Variants of a nanobody against a Streptomyces peptidase inhibitor family I36 protein

The nanobody covered a surface of the Streptomyces peptidase inhibitor family I36 protein made up of a short strand, two helical segments and the neighbouring loops. All structures and binding effects described here were predicted by computation, and none was measured.

Target sequence: MKGVRAKAAIASGAVLLAGLGMAATASPAQAAKSDCSSGALCAWLSSSYAGTPGQVWGNNTDLRQYNKFNDAGSVYNNGNSCDVRLYTLKNYEGRTYLLKRGYSISALKTHFADGRFKYGIASNKWVC

Starting nanobody: QWQLVESGGGLVQAGGSLRLSCTASGRISSNYYVGWYRQTAGNEREWVAYIRGSGTTYYADSVKGRFTISRDNAKNTVYLQMNSLKPEDTAVYYCAAAEFYGSGGYIQLDGASWGQGTPVTVSS

Structure prediction before any mutation:
Amino acid sequence: MKGVRAKAAIASGAVLLAGLGMAATASPAQAAKSDCSSGALCAWLSSSYAGTPGQVWGNNTDLRQYNKFNDAGSVYNNGNSCDVRLYTLKNYEGRTYLLKRGYSISALKTHFADGRFKYGIASNKWVC
Amino acid sequence: QWQLVESGGGLVQAGGSLRLSCTASGRISSNYYVGWYRQTAGNEREWVAYIRGSGTTYYADSVKGRFTISRDNAKNTVYLQMNSLKPEDTAVYYCAAAEFYGSGGYIQLDGASWGQGTPVTVSS
């Protein structure tokens, strides 16, 4: 089979692969909501899910510690059954938005007229 | 930084099974997420399954009930057992390892170690 040639490798550890080499270019552009794991709330730095997401499960009182949420440009609820409430402040405070299960916002920083998530998402709580 | 090598791909008829392996050049610590992704030509990469150091597993809806991810720490290897394969499972399968943070919580793929991929073809 003559499949897609994927050159993967992060370091020069290709010796185990009998000369695979050290090509660390496995996935230069990984723009997809499909990178978001089941059950997770995912956020990307760029709009339109460009790059690789940060992913969290469960309720989180401090998403600001994670750069992908602190500076989120897009967001996706890939939860199994519940909606997720996004908060502008830590500890479930400030202004909010209920992101329904299966829904996403491709341009989070500009989506809301009041600019509430211009500077990312600070906490989340699942609403079941 | 360690390297990942996938193996076990190949050609199989629909309804068949394959087991993919992802072997690391060094010990995979409990702080690491190991996941499988797949991609067809011209399409976006799709997450398939992952396993945490704790042993907790997660699956994409499209493979739930058919695929099982597991790990063997003595061999530094993560397996993807793929049963009841369908033509739509045809793809190049990649494993990735990345550190996670917090008590259960946060994963990102920036700086992840990736394998080179192992092709899987499912014929009807």

Residues are numbered sequentially along each chain, not by an antibody scheme. In the starting model, binder framework residues R45 and W47 met the target between S34 and S38, and CDR2 lay against target S37 and W57. CDR3 ran along the target's G54 to V56 strand and reached its K68. Each step was made on the best design so far, called the baseline, and compared with it.

Step 1. Y106->W changed a CDR3 tyrosine that lay against target G54, V56, Y66, K68 and F69. The predicted effect was strongly negative, and the variant could not be placed reliably on the target. A site enclosed by so many residues probably had room for a tyrosine ring but not for the larger indole. The starting design remained the baseline.

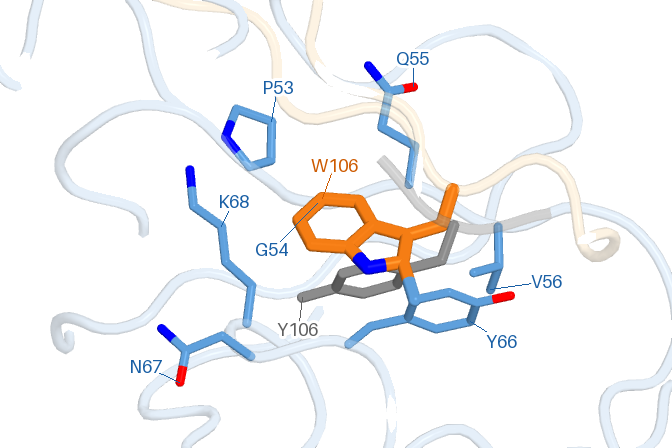
Y106->W near target G54, V56, Y66 and K68, with the old side chain gray, the new one orange and target residues blue. Throughout, dashed lines are the polar contacts of just the one model drawn; the text goes by what most predictions agree on, which may be fewer bonds.

Step 2. G105->Y put an aromatic ring on a CDR3 glycine that only grazed target Q55 and W57. The change was expected to reduce affinity and was not kept. No dependable binding pose emerged. Glycine takes little space and allows backbone angles that other residues resist, and the loop may have needed either property.

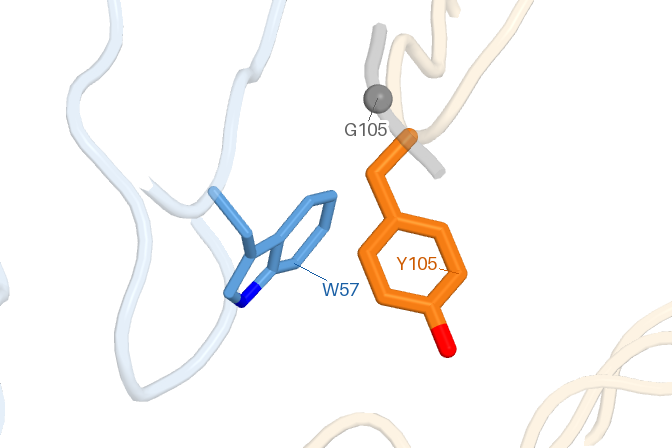
G105->Y beside target W57.

Step 3. D110->M replaced a CDR3 aspartate that formed a hydrogen bond with target T52 and a salt bridge with target K68. The modelled interaction got much weaker, leaving the binder's position uncertain, and the change was dropped. Methionine is uncharged and a poor hydrogen-bond partner, so the loss of both polar links was the likely cause.

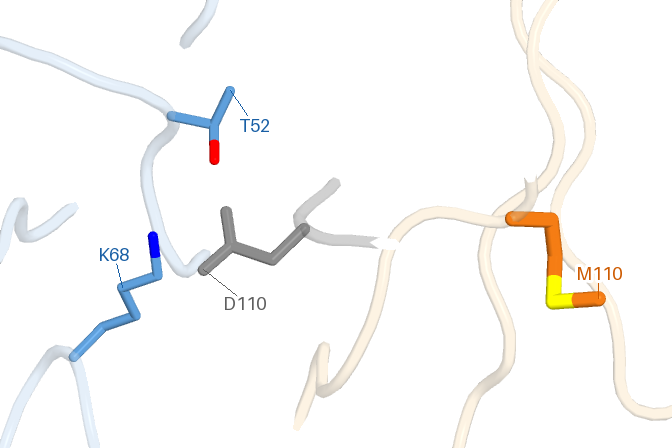
D110->M near target T52 and K68, with the variant laid onto the baseline pose.

Step 4. Y50->T + D110->N altered a CDR2 tyrosine resting on target S37 and W57, along with the aspartate that held target T52 and K68. The pair was predicted to be very damaging and was discarded. It gave no trustworthy complex. Asparagine can form hydrogen bonds but no salt bridge, and threonine offers much less surface than tyrosine, so either change could have been responsible.

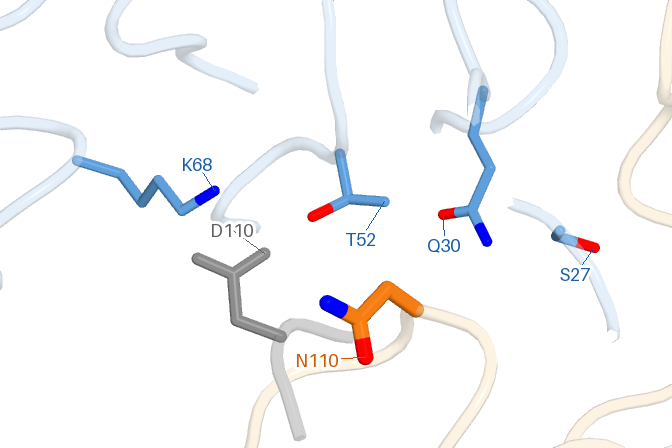
D110->N, superimposed on the baseline pose, with target S27, Q30, T52 and K68.

Step 5. G105->D + Y106->T changed adjacent CDR3 residues: the glycine at the edge of target Q55 and W57, and the tyrosine among target G54, V56, Y66, K68 and F69. Together they were predicted to weaken binding greatly, and the baseline stood. No reliable arrangement of the two proteins was found. Threonine probably left the tyrosine's site underfilled, while aspartate may have strained the loop, but the effects were not separated.

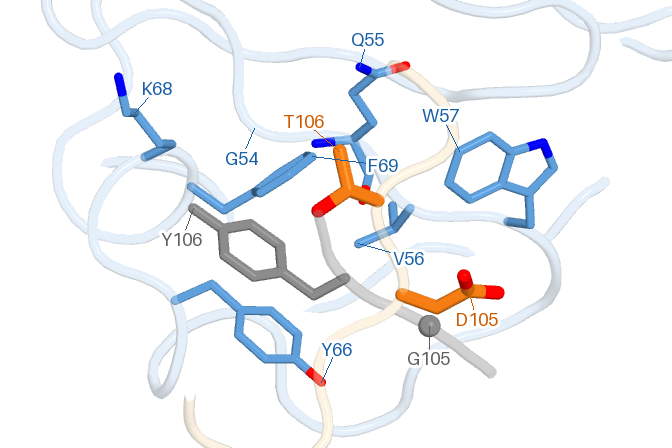
G105->D + Y106->T, laid onto the baseline pose, with target G54 to W57, Y66, K68 and F69.

Step 6. Y58->W + I107->L involved a CDR2 and a CDR3 residue that both touched target W57, with I107 also making a backbone hydrogen bond to target Q55. The pair was predicted to be tolerated, with no clear gain, and was not carried forward. In a shifted pose, binder W58 lay against target N80 instead, while L107 kept both contacts of the isoleucine. A bond between backbones can plausibly survive an exchange of similar side chains.

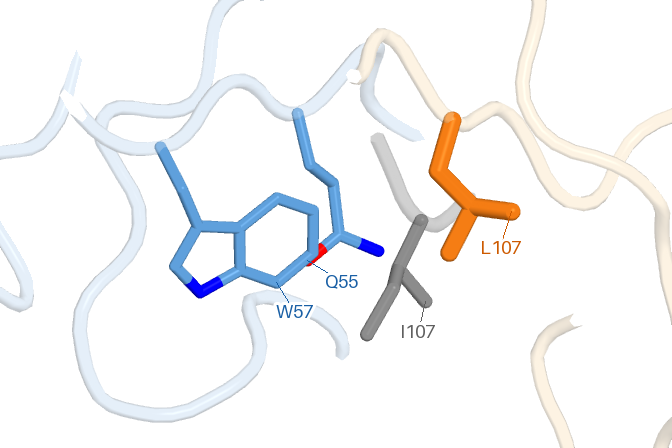
I107->L alongside target Q55 and W57.

Step 7. Q108->D placed a shorter, acidic side chain at a CDR3 position where glutamine leaned on target K68. This change was expected to enhance affinity greatly, and the variant became the baseline. D108 kept the contact and added a salt bridge, giving the lysine a second acidic partner beside binder D110. The pose shifted: binder Y33 gained a hydrogen bond to target S37 and contact with W57, binder Y37 met target D35, and binder Y106 lost contact with K68. Charge pairing probably drove the gain, perhaps helped by the new fit elsewhere.

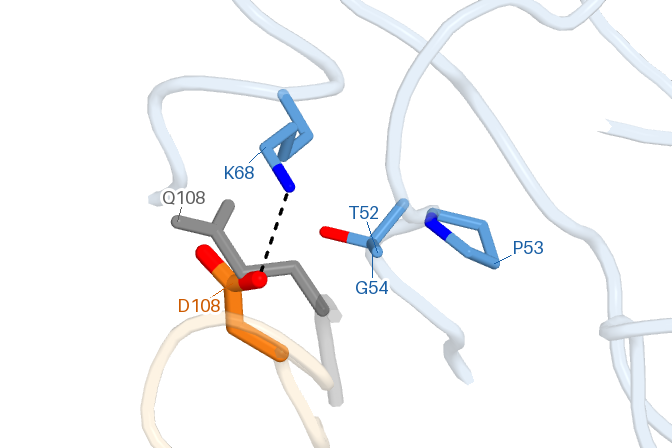
Q108->D with target T52, P53, G54 and K68.

Step 8. R52->L + S54->P changed two CDR2 residues, of which the arginine brushed target W57 and the serine had no lasting target contact. The predicted effect was large and negative, so neither was kept. Neither new residue engaged the target steadily. As the binder moved, its G104 gained a backbone hydrogen bond with target W57 and its Y106 lost a contact with target Q55. These contacts did not explain so large a loss; proline or removal of the arginine may have disturbed CDR2.

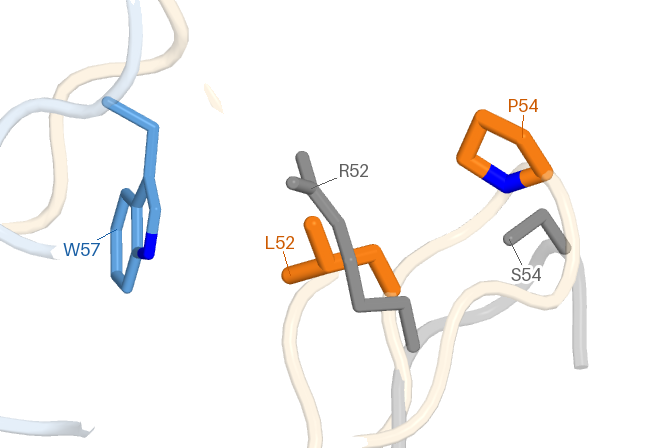
R52->L + S54->P, shown with target W57.

Step 9. R52->L + D108->E again replaced the arginine at the fringe of target W57, and lengthened the acid that was salt-bridged to target K68. The modelled interaction became far weaker, and the baseline was retained. L52 made no stable contact, and E108 touched K68 without a salt bridge. The pose shifted, and the contacts gained by binder Y33 and Y37 in step 7 disappeared. Glutamate may have been too long for this geometry, but R52->L, shared with step 8, could also account for the loss.

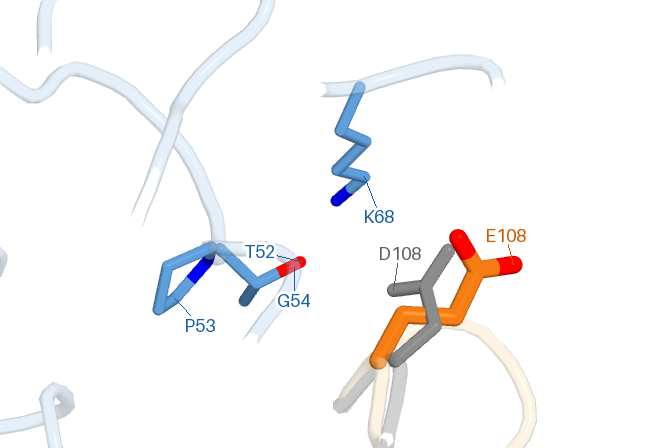
D108->E with target T52, P53, G54 and K68.

Step 10. N31->S + E99->R changed a CDR1 and a CDR3 residue, neither in steady contact with the target. The combination was predicted to weaken binding and was set aside. Both new residues also stayed off the target, but the pose moved: binder L109 met target T52, while binder F100 and Y106 lost contact with target W57 and Q55, respectively. The effect was presumably indirect, possibly through the charge reversal at the base of CDR3.

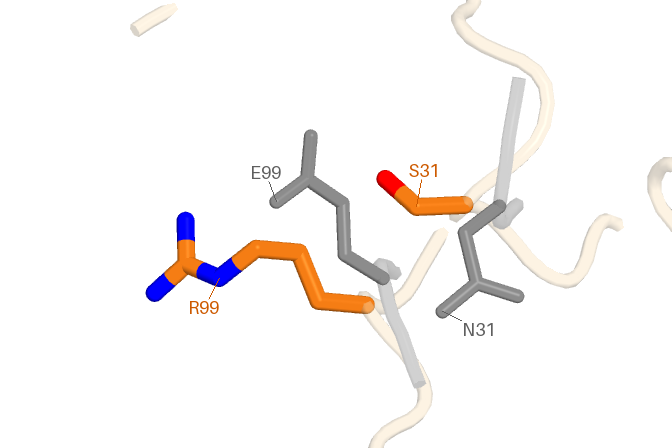
N31->S + E99->R, with the old binder laid onto the new pose and no target residue close enough to draw.

Step 11. F100->W enlarged a CDR3 ring that rested on target W57. Predicted binding was essentially unchanged, so phenylalanine stayed. Binder W100 kept the contact with W57, while binder I107 gained side contact with target Q55 and binder Y37 parted from target D35. The position seemed to accept extra bulk without profiting from it.

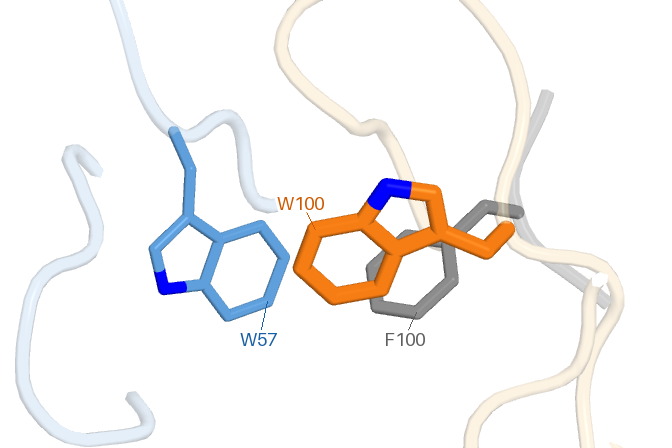
F100->W next to target W57.

Step 12. L109->D replaced a CDR3 leucine that, in the baseline, sat against target D35 and P53 and shared a backbone hydrogen bond with P53. A large reduction in affinity was expected, and the change was rejected. The model did not settle on a credible pose. Aspartate probably gave up nonpolar contact with the proline while bringing a like charge close to target D35.

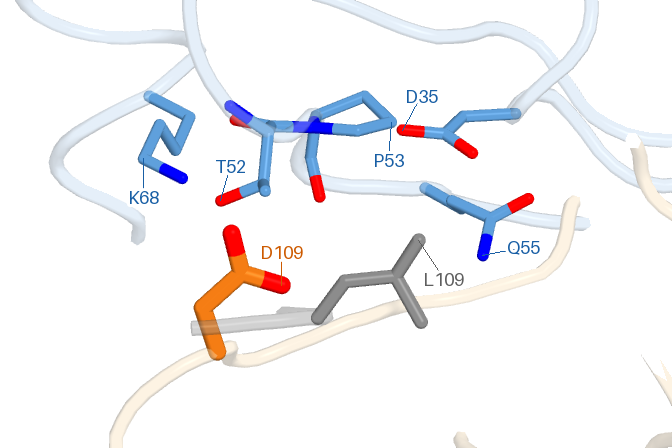
L109->D, overlaid on the baseline pose, with target D35, T52, P53, Q55 and K68.

Step 13. L109->F put an aromatic ring in place of the same leucine, next to target D35 and P53. It was predicted to be highly damaging, and leucine was retained. Again the binder could not be positioned with confidence. Taken with step 12, this suggested that nonpolar character was not enough and that the site also selected for size and shape.

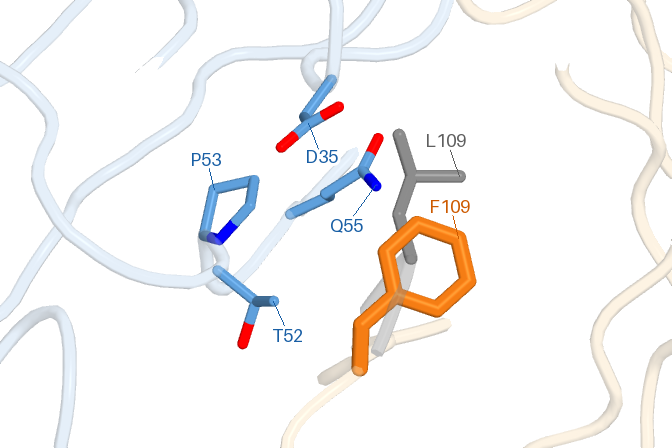
L109->F among target D35, T52, P53 and Q55.

Step 14. Y58->N + G111->K changed a CDR2 tyrosine that now only skimmed target S38 and N80, and a CDR3 glycine with no persistent target contact. The predicted effect was positive, and both changes entered the baseline. N58 touched the same residues just as lightly, and K111 found no steady partner. Binder I107 gained packing against target Q55 as Y106 lost it, and binder Y50 lost a hydrogen bond to the backbone of target S38. The contacts offered no clear explanation, and neither change could be credited alone.

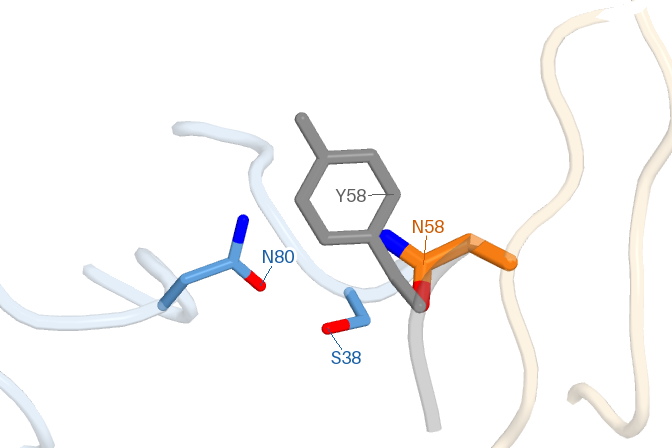
Y58->N near target S38 and N80.

Step 15. F100->L exchanged the CDR3 ring lying on target W57 for a smaller, aliphatic side chain. The modelled interaction got stronger, and this variant became the baseline. L100 still touched W57, and a shift in pose brought binder N58 into a hydrogen bond with the backbone of target S38. Since tryptophan had been neutral here, an aromatic ring appeared unnecessary, and leucine may have let the binder settle more favorably.

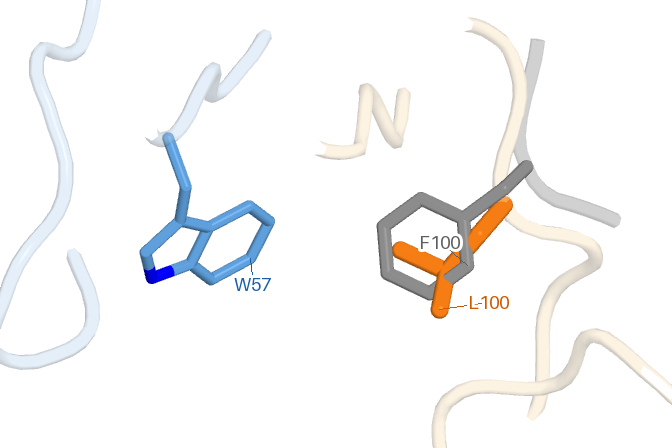
F100->L next to target W57.

Step 16. Y101->L replaced a CDR3 tyrosine in marginal contact with target Y66. The change was predicted to be tolerated but brought no advantage, and it was not adopted. Leucine made equally slight contact, suggesting that this side chain contributed little to the interface.

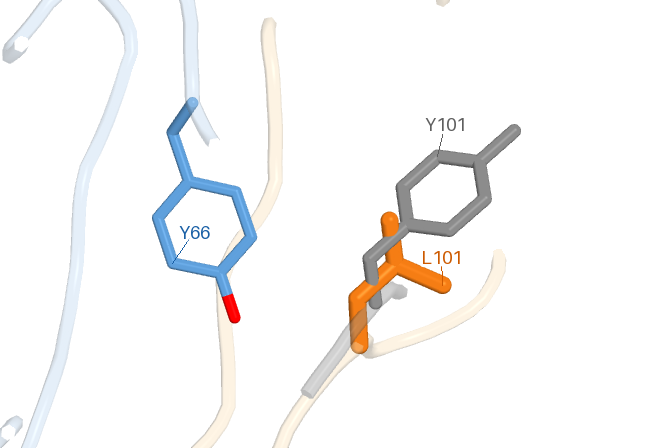
Y101->L near target Y66.

The best design overall came from step 15 and carried Y58->N + F100->L + Q108->D + G111->K. Its modelled interaction was far stronger than that of the start, and its interface was predicted with confidence.

Final nanobody: QWQLVESGGGLVQAGGSLRLSCTASGRISSNYYVGWYRQTAGNEREWVAYIRGSGTTNYADSVKGRFTISRDNAKNTVYLQMNSLKPEDTAVYYCAAAELYGSGGYIDLDKASWGQGTPVTVSS

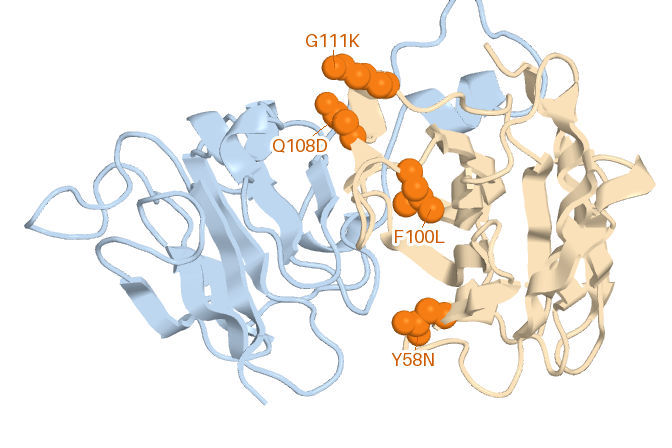
The whole final complex, with the target pale blue, the binder pale orange and the side chains that differ from the start as orange spheres.

The predictions favored a binder whose CDR3 backbone paired with the target, through hydrogen bonds from G105, I107 and L109 to target W57, Q55 and P53, respectively. Along that stretch they favored aspartates at binder 108 and 110 around target K68, tyrosine at 106 against target G54, V56, Y66 and F69, and leucine at 109 against target D35 and P53. Target W57 was best met by aromatic and aliphatic side chains at binder Y33, Y50, L100 and I107, with leucine preferred to a ring at 100. Framework Y37, R45 and W47 held the target segment from S34 to S38, while binder positions 58 and 101 were more permissive.

The predictions disfavored a larger ring at binder 106, an acid or a ring at 109, replacement of glycine 105 and loss of the charge at 110. Threonine at 50 or 106, leucine at 52, proline at 54, glutamate at 108 and N31->S + E99->R also appeared best avoided, although these were tested only in pairs.